The target is a DUF5615 domain-containing protein from Verrucomicrobiota.

Target sequence: MIFLIDMNLPPAWREMLTFDDCSALHWSEVGRGNDSDLSIIEYARNHDCVIVTQDLDFGDILQYTGATKPSVIQIRLENNDPQQCRDAVTSLLRFVNNELAAGALVTISPRKHRVRVLPFPSSTKTNES

Starting minibinder sequence: HFTPAAQSLLDRYYDFVGEGPIVIVPKPPRPGGRYELEFIQLDPDATPEEKARIRAEARRQFLERLRELDAALRRLQ

The predicted pose of the binder on its target:
Amino acid sequence: MIFLIDMNLPPAWREMLTFDDCSALHWSEVGRGNDSDLSIIEYARNHDCVIVTQDLDFGDILQYTGATKPSVIQIRLENNDPQQCRDAVTSLLRFVNNELAAGALVTISPRKHRVRVLPFPSSTKTNES
Amino acid sequence: HFTPAAQSLLDRYYDFVGEGPIVIVPKPPRPGGRYELEFIQLDPDATPEEKARIRAEARRQFLERLRELDAALRRLQ
Repeated sequence: MIFLIDMNLPPAWREMLTFDDCSALHWSEVGRGNDSDLSIIEYARNHDCVIVTQDLDFGDILQYTGATKPSVIQIRLENNDPQQCRDAVTSLLRFVNNELAAGALVTISPRKHRVRVLPFPSSTKTNES
Repeated sequence: HFTPAAQSLLDRYYDFVGEGPIVIVPKPPRPGGRYELEFIQLDPDATPEEKARIRAEARRQFLERLRELDAALRRLQ
């Protein structure tokens, strides 16, 4: 699994998300700091990456387009310092690995975490078309 | 008893619904058999009896939602 870390998270998150068989890239290593959310989504889809971001707009784009990929992890923690959140974040990501591989929006919050299997919205026309 | 997908959810998550500080509350399945899970921290100050009651109810709801998901997935096959 390859994580693609958005510009709004510190580069230190790359080291944190390099665990087990997972690897990570920070967007600053791939693109430009002012690239659009759509550019990041296209890269992640083409390279089978899981986006990691504090931006809620990625979830809205997935819902608007009805896409099944990329998977997105939304970080809504008050403290995003890797030294403080590493164990909690990595434990959750191991736990929901199958959903992330299949296509999911995962939201990590201080009091709860939410895993929603894509696509959004689930319509009468699913992927069986 | 369950489709492979529903059985995988049972095997991976059921024990954690009843154990530890985290309660998994599945949401009703969406059309097409898509599902949501919600992981909720139990109040660390809750009494053991209160925690046990919440976990028992969460396990009951988990199985109910899993049966609903299983039925939805069978309709797609």

All structures and binding outcomes here are computed predictions, with no experimental measurements behind them.

## Variant 1: Y35N+F39W+Q41F

In the binder's second strand, Tyr35, Phe39 and Gln41 pair with the backbone of target Val117, His113 and Arg111, respectively. Tyr35 also hydrogen-bonds to target Glu99, and Phe39 nestles against target Phe95, Val96 and Val115. What happens to binding when the binder carries Y35N+F39W+Q41F?

Predicted binding deteriorates sharply, and the starting design remains the template, the best so far. No reliable pose emerges. Lost tyrosine packing or an oversized tryptophan could be responsible.

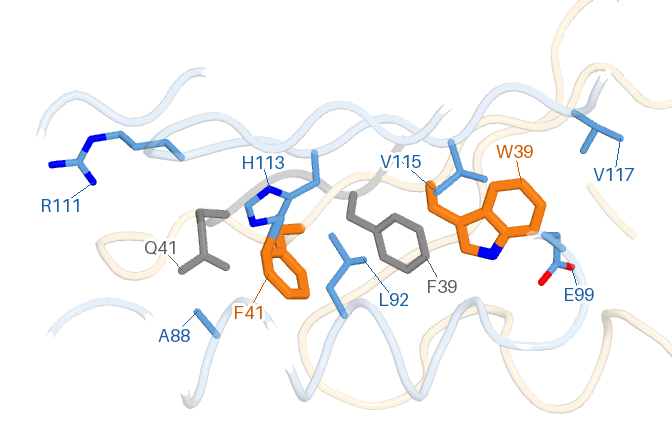
F39W and Q41F near target Leu92, Arg111, His113 and Val115, with old side chains gray, new ones orange and target residues blue. The close-ups each come from a single predicted structure, whose polar contacts are dashed; a bond that most other predictions lack is treated as absent in the text.

## Variant 2: R34S

Binder Arg34, in a loop, rests against target Pro119. In your opinion, does R34S push affinity up or down?

Down, by prediction. The binder's placement becomes uncertain, perhaps because serine is too short to cover the proline ring.

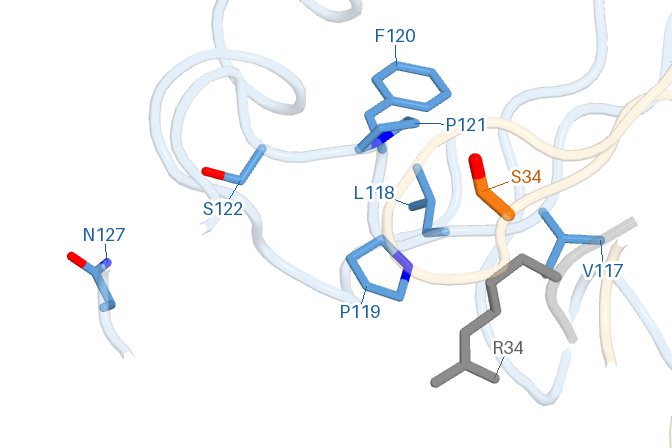
R34S beside target Leu118, Pro119 and Phe120.

## Variant 3: F16Y+E36H+I40K

Phe16, in the binder's first helix, touches target Phe95. On the second strand, Glu36 forms a salt bridge with target Arg114, and Ile40 grazes target Arg111 and Lys112. Could F16Y+E36H+I40K cost the binder some grip?

Yes, the modelled grip loosens greatly, with no dependable pose. Removing an acid and adding a lysine plausibly suits this basic stretch of the target poorly.

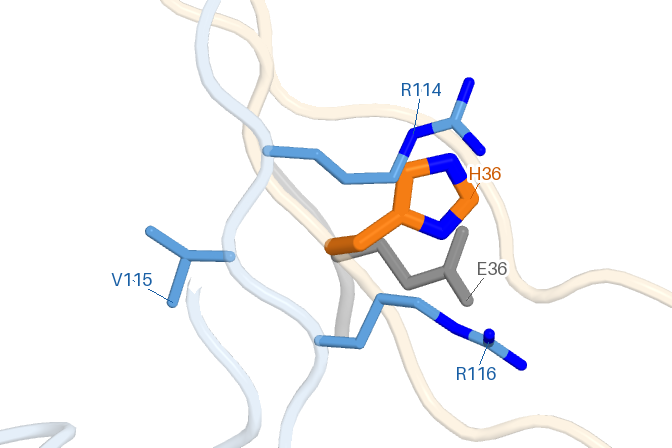
E36H with target Arg114, Val115 and Arg116.

## Variant 4: R30Y+E36K+I40Y

Binder loop residue Arg30 hydrogen-bonds to the backbone of target Val117 and touches target Phe120, while binder Glu36 and Ile40 face the basic stretch. Say we introduce R30Y+E36K+I40Y. Gain, loss, or no real change?

A predicted loss, with the docking left unresolved. Lys36 may repel target Arg114, though the mutations cannot be judged separately.

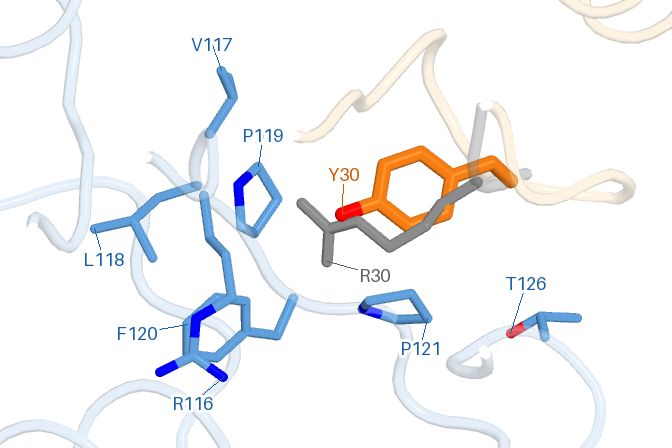
R30Y near target Val117, Phe120 and Pro121.

## Variant 5: L37W

Binder Leu37, in the second strand, pairs backbone to backbone with target Val115. How does binding respond to L37W?

Computed binding deteriorates severely, and no trustworthy complex forms. Tryptophan can make the same backbone bonds, so its bulk is the likely problem, perhaps holding the strands apart.

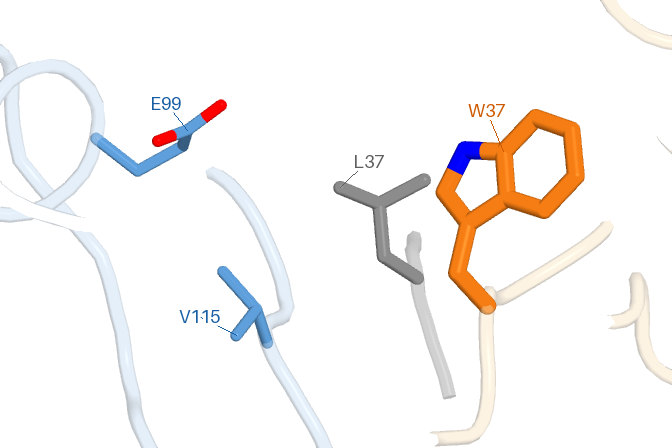
L37W, laid onto the template's pose, near target Glu99 and Val115.

## Variant 6: S8T+F16W+L37F

Ser8, in the binder's first helix, has no lasting target contact. Binder Phe16 touches target Phe95, and Leu37 pairs with target Val115. Would you expect S8T+F16W+L37F to move affinity up or down?

Down, in the prediction, which settles on no clear pose. Crowding by larger aromatics would fit the L37W result, but no mutation is isolated here.

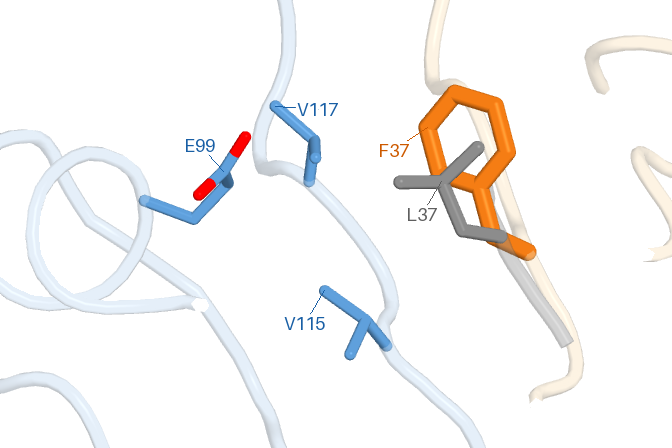
L37F with target Glu99, Val115 and Val117.

## Variant 7: R12I+E36L+F39Y

Binder Arg12, in the first helix, and Glu36 form salt bridges with target Glu99 and Arg114, respectively. Binder Phe39 lies against target Phe95, Val96, His113 and Val115. Could R12I+E36L+F39Y weaken the binder's hold?

Yes, the predicted hold is far weaker, and the binder cannot be placed reliably. Neither salt bridge can form, and the added hydroxyl may be costly to bury among mostly nonpolar neighbors.

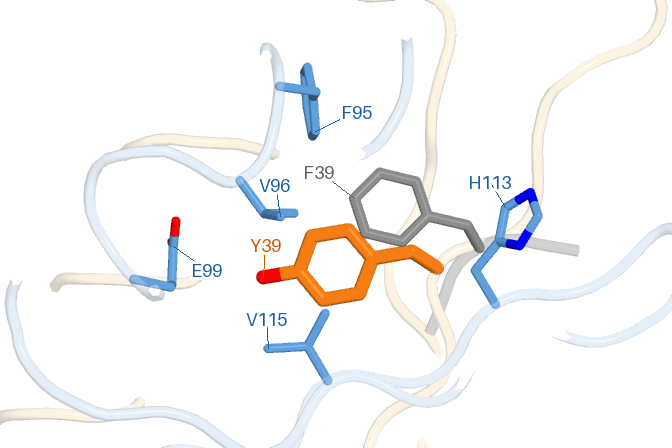
F39Y among target Phe95, Val96, His113 and Val115.

## Variant 8: Y13L+E36Y+L76V

Tyr13, in the binder's first helix, touches and hydrogen-bonds to target Phe95 and Glu99. Binder Glu36 bridges to target Arg114, while Leu76, in the second helix, makes no regular contact. Suppose we build Y13L+E36Y+L76V. Gain, loss, or little change?

A large computed loss, without a convincing pose. Giving up polar contacts at positions 13 and 36 together may contribute.

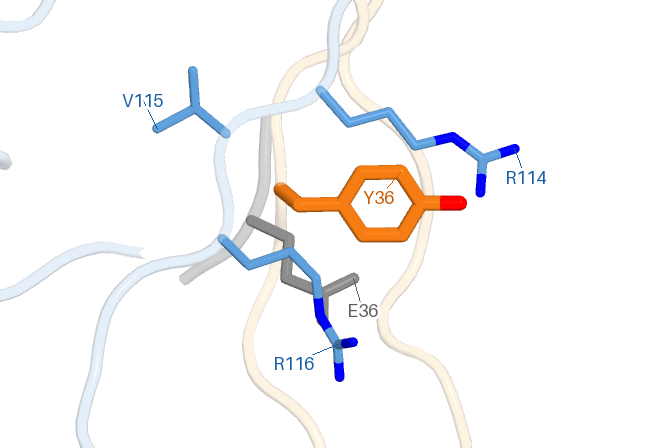
E36Y beside target Arg114, Val115 and Arg116.

## Variant 9: P31I

Binder Pro31 sits in a loop without consistently touching the target. What happens to binding with P31I?

It is predicted to deteriorate greatly, leaving the pose uncertain. Contacts do not explain this, though proline's rigidity may shape the loop carrying binder Arg30 and Arg34.

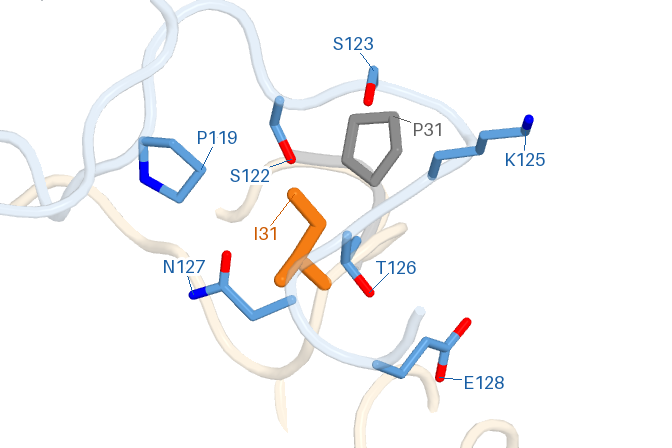
P31I, laid onto the template's pose, near target Pro119, Ser122 and Thr126.

## Variant 10: R30W+E36Y+I40A

Binder Arg30 contacts target Val117 and Phe120, Glu36 meets target Arg114 and Arg116, and Ile40 brushes target Arg111 and Lys112. Do you think R30W+E36Y+I40A sends affinity up or down?

Far down, as modelled, with no well-defined complex. Replacing charged, flexible side chains with aromatics may sacrifice polar contacts without supplying a good fit.

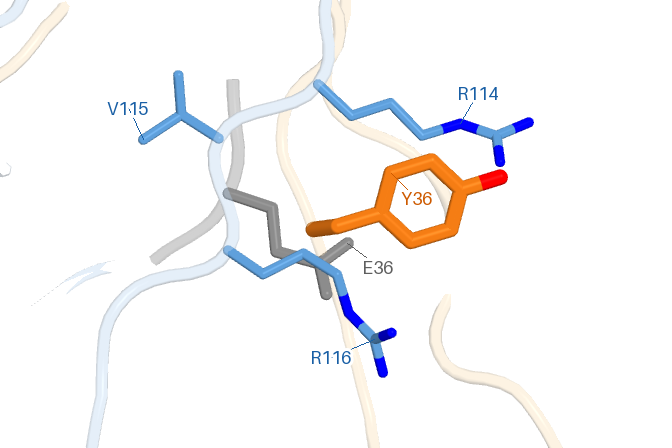
E36Y with target Arg114, Val115 and Arg116.

## Variant 11: Y13M

Binder Tyr13 leans on target Phe95 and Glu99, hydrogen-bonding to Glu99 and the Phe95 backbone. Could Y13M cost the binder some grip?

No, the predicted grip tightens, and this variant becomes the template. Met13 only grazes Phe95, but binder Arg12 now touches that residue and hydrogen-bonds to its backbone, while binder Phe16 reaches target Ser91. The benefit may come from the helix settling differently, since methionine itself contacts so little.

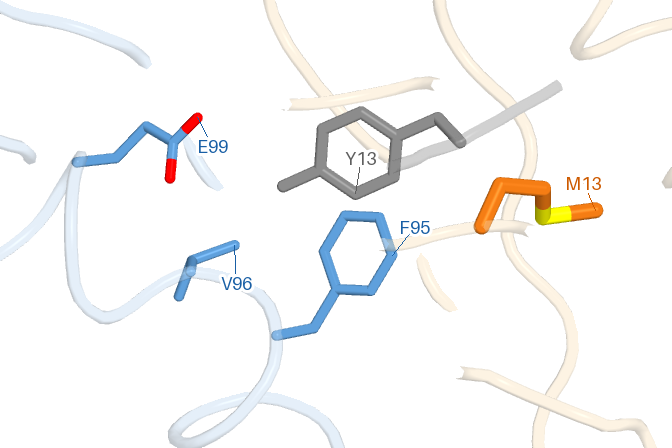
Y13M near target Phe95, Val96 and Glu99.

## Variant 12: E36T+Q41Y+L42F

In the new template, Gln41 hydrogen-bonds to target His113 and the backbones of target Gln84 and Arg111, and touches target Cys85 and Ala88. Binder Glu36 bridges to target Arg114, and loop residue Leu42 has no stable contact. Say we introduce E36T+Q41Y+L42F. Gain, loss, or no real change?

A predicted loss. Thr36 touches Arg114 without a salt bridge, Tyr41 loses Gln84 and Cys85, and Phe42 stays unengaged. Binder Pro21 and Leu37 release target Ala88 and Phe95. These losses seemingly outweigh new links from binder Ser8 to target Asn98 and binder Glu38 to target Arg114.

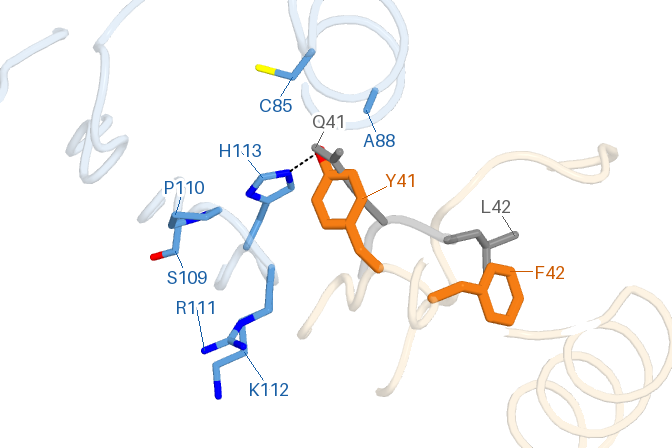
Q41Y and L42F near target Cys85, Ala88, Arg111 and His113.

## Variant 13: G20N+E38D+Q41E

Binder loop residue Gly20 has no persistent contact. On the second strand, Glu38 forms a salt bridge with target Lys112, and Gln41 bonds to target Gln84, Arg111 and His113. What happens to binding with G20N+E38D+Q41E?

Computed binding improves, making this the template. Asn20 hydrogen-bonds to target Ser91, and Asp38 bridges to both target Lys112 and Arg114. Glu41 loses the Gln84 bond but keeps the others and packs against Arg111 and His113. Acids plausibly suit this basic surface, although binder Glu36 loses its bridge and binder Lys27 approaches the like-charged Arg114. No single mutation can take the credit.

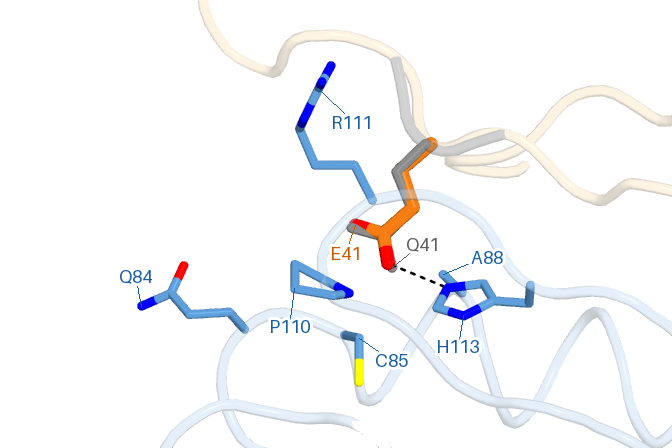
Q41E among target Gln84, Ala88, Arg111 and His113.

## Variant 14: E41L

Binder Glu41 touches target Cys85, Ala88 and Arg111 and hydrogen-bonds to target His113. In your view, does E41L push affinity up or down?

Down, by prediction. Leu41 keeps the backbone pairing with Arg111 and touches target Arg111, Lys112 and His113, but loses Cys85, Ala88 and the histidine hydrogen bond. Binder Ile22 also leaves target Ser91. The site appears to prefer a hydrogen-bonding side chain.

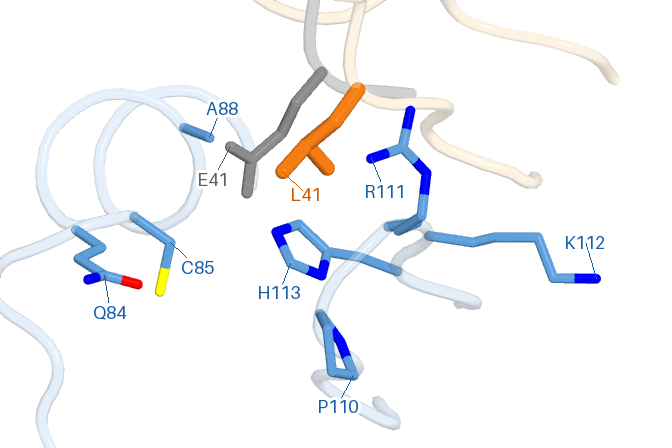
E41L near target Cys85, Ala88, Arg111 and His113.

## Variant 15: P21F+I22D+I24F

Binder loop residue Pro21 rests on target Asp87 and Ala88. In the first strand, Ile22 touches target Ala88, Ser91 and Leu92, and Ile24 touches target Phe95. Could P21F+I22D+I24F loosen the binder's grip?

Yes, the modelled grip loosens drastically. Phe21 reaches target Ala88, Leu92 and His113, but Asp22 and Phe24 make no sustained contact. A charge probably suits this largely nonpolar helix face poorly, and the rings may disturb the fit.

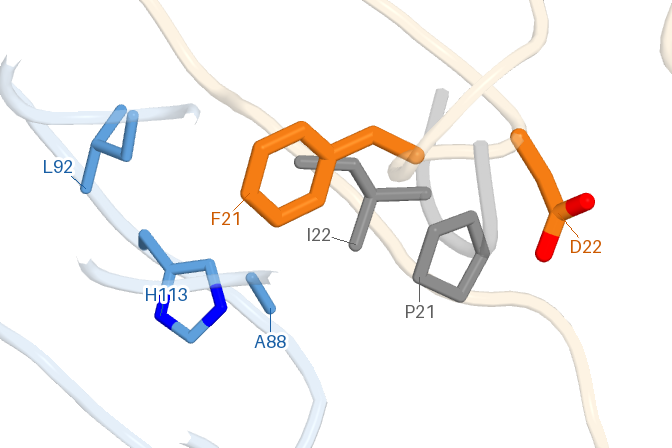
P21F and I22D near target Ala88, Leu92 and His113, with the template laid onto the variant's pose.

## Variant 16: M13Y+G18D+D43P

Binder Met13 brushes target Phe95, while loop residues Gly18 and Asp43 have no regular target contact. Say we engineer in M13Y+G18D+D43P. Gain, loss, or no real change?

A predicted gain, and this variant becomes the template. The restored Tyr13 only brushes Phe95, without its original hydrogen bonds, and Asp18 and Pro43 stay unengaged. Contacts do not explain the improvement, though altered loop shape or stiffness might.

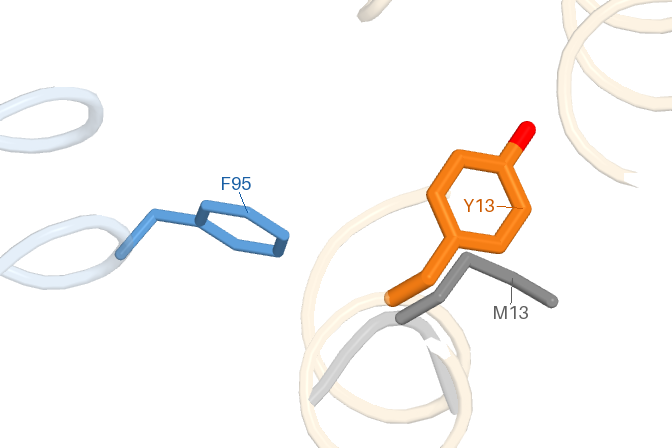
M13Y beside target Phe95.

## What the predictions favor

Variant 16 is the best design overall, predicted to bind far better than the start. With position 13 back to tyrosine, its net mutations are G18D+G20N+E38D+Q41E+D43P.

Final sequence: HFTPAAQSLLDRYYDFVDENPIVIVPKPPRPGGRYELDFIELPPDATPEEKARIRAEARRQFLERLRELDAALRRLQ

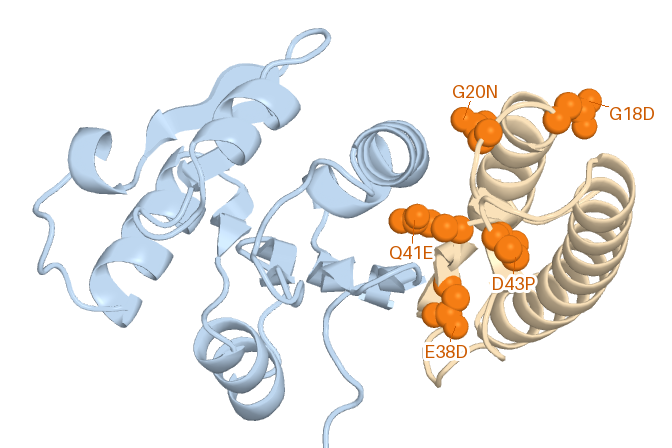
The final complex, with the target pale blue, the binder pale orange and side chains that differ from the start as orange spheres.

The predictions favor a binder strand whose positions 35, 37, 39 and 41 pair with the backbone of target Val117, Val115, His113 and Arg111. Along it, Tyr35 hydrogen-bonds to target Glu99, Asp38 meets target Lys112 and Arg114, and Glu41 hydrogen-bonds to target His113.

They also favor nonpolar cover for the target helix. Binder Leu9, Phe16, Ile24, Leu37 and Phe39 surround target Phe95, while binder Pro21 and Ile22 cover target Ala88. Polar partners complete the interface, with binder Arg12 at target Glu99, Asn20 at target Ser91 and Arg34 at target Pro119.

Single mutations argue against tryptophan at binder position 37, leucine at 41, serine at 34 and isoleucine in place of Pro31. Less certainly, because the mutations come in groups, the predictions disfavor larger rings at 16 and 39, a charge at 22, and replacing Arg30 or Glu36.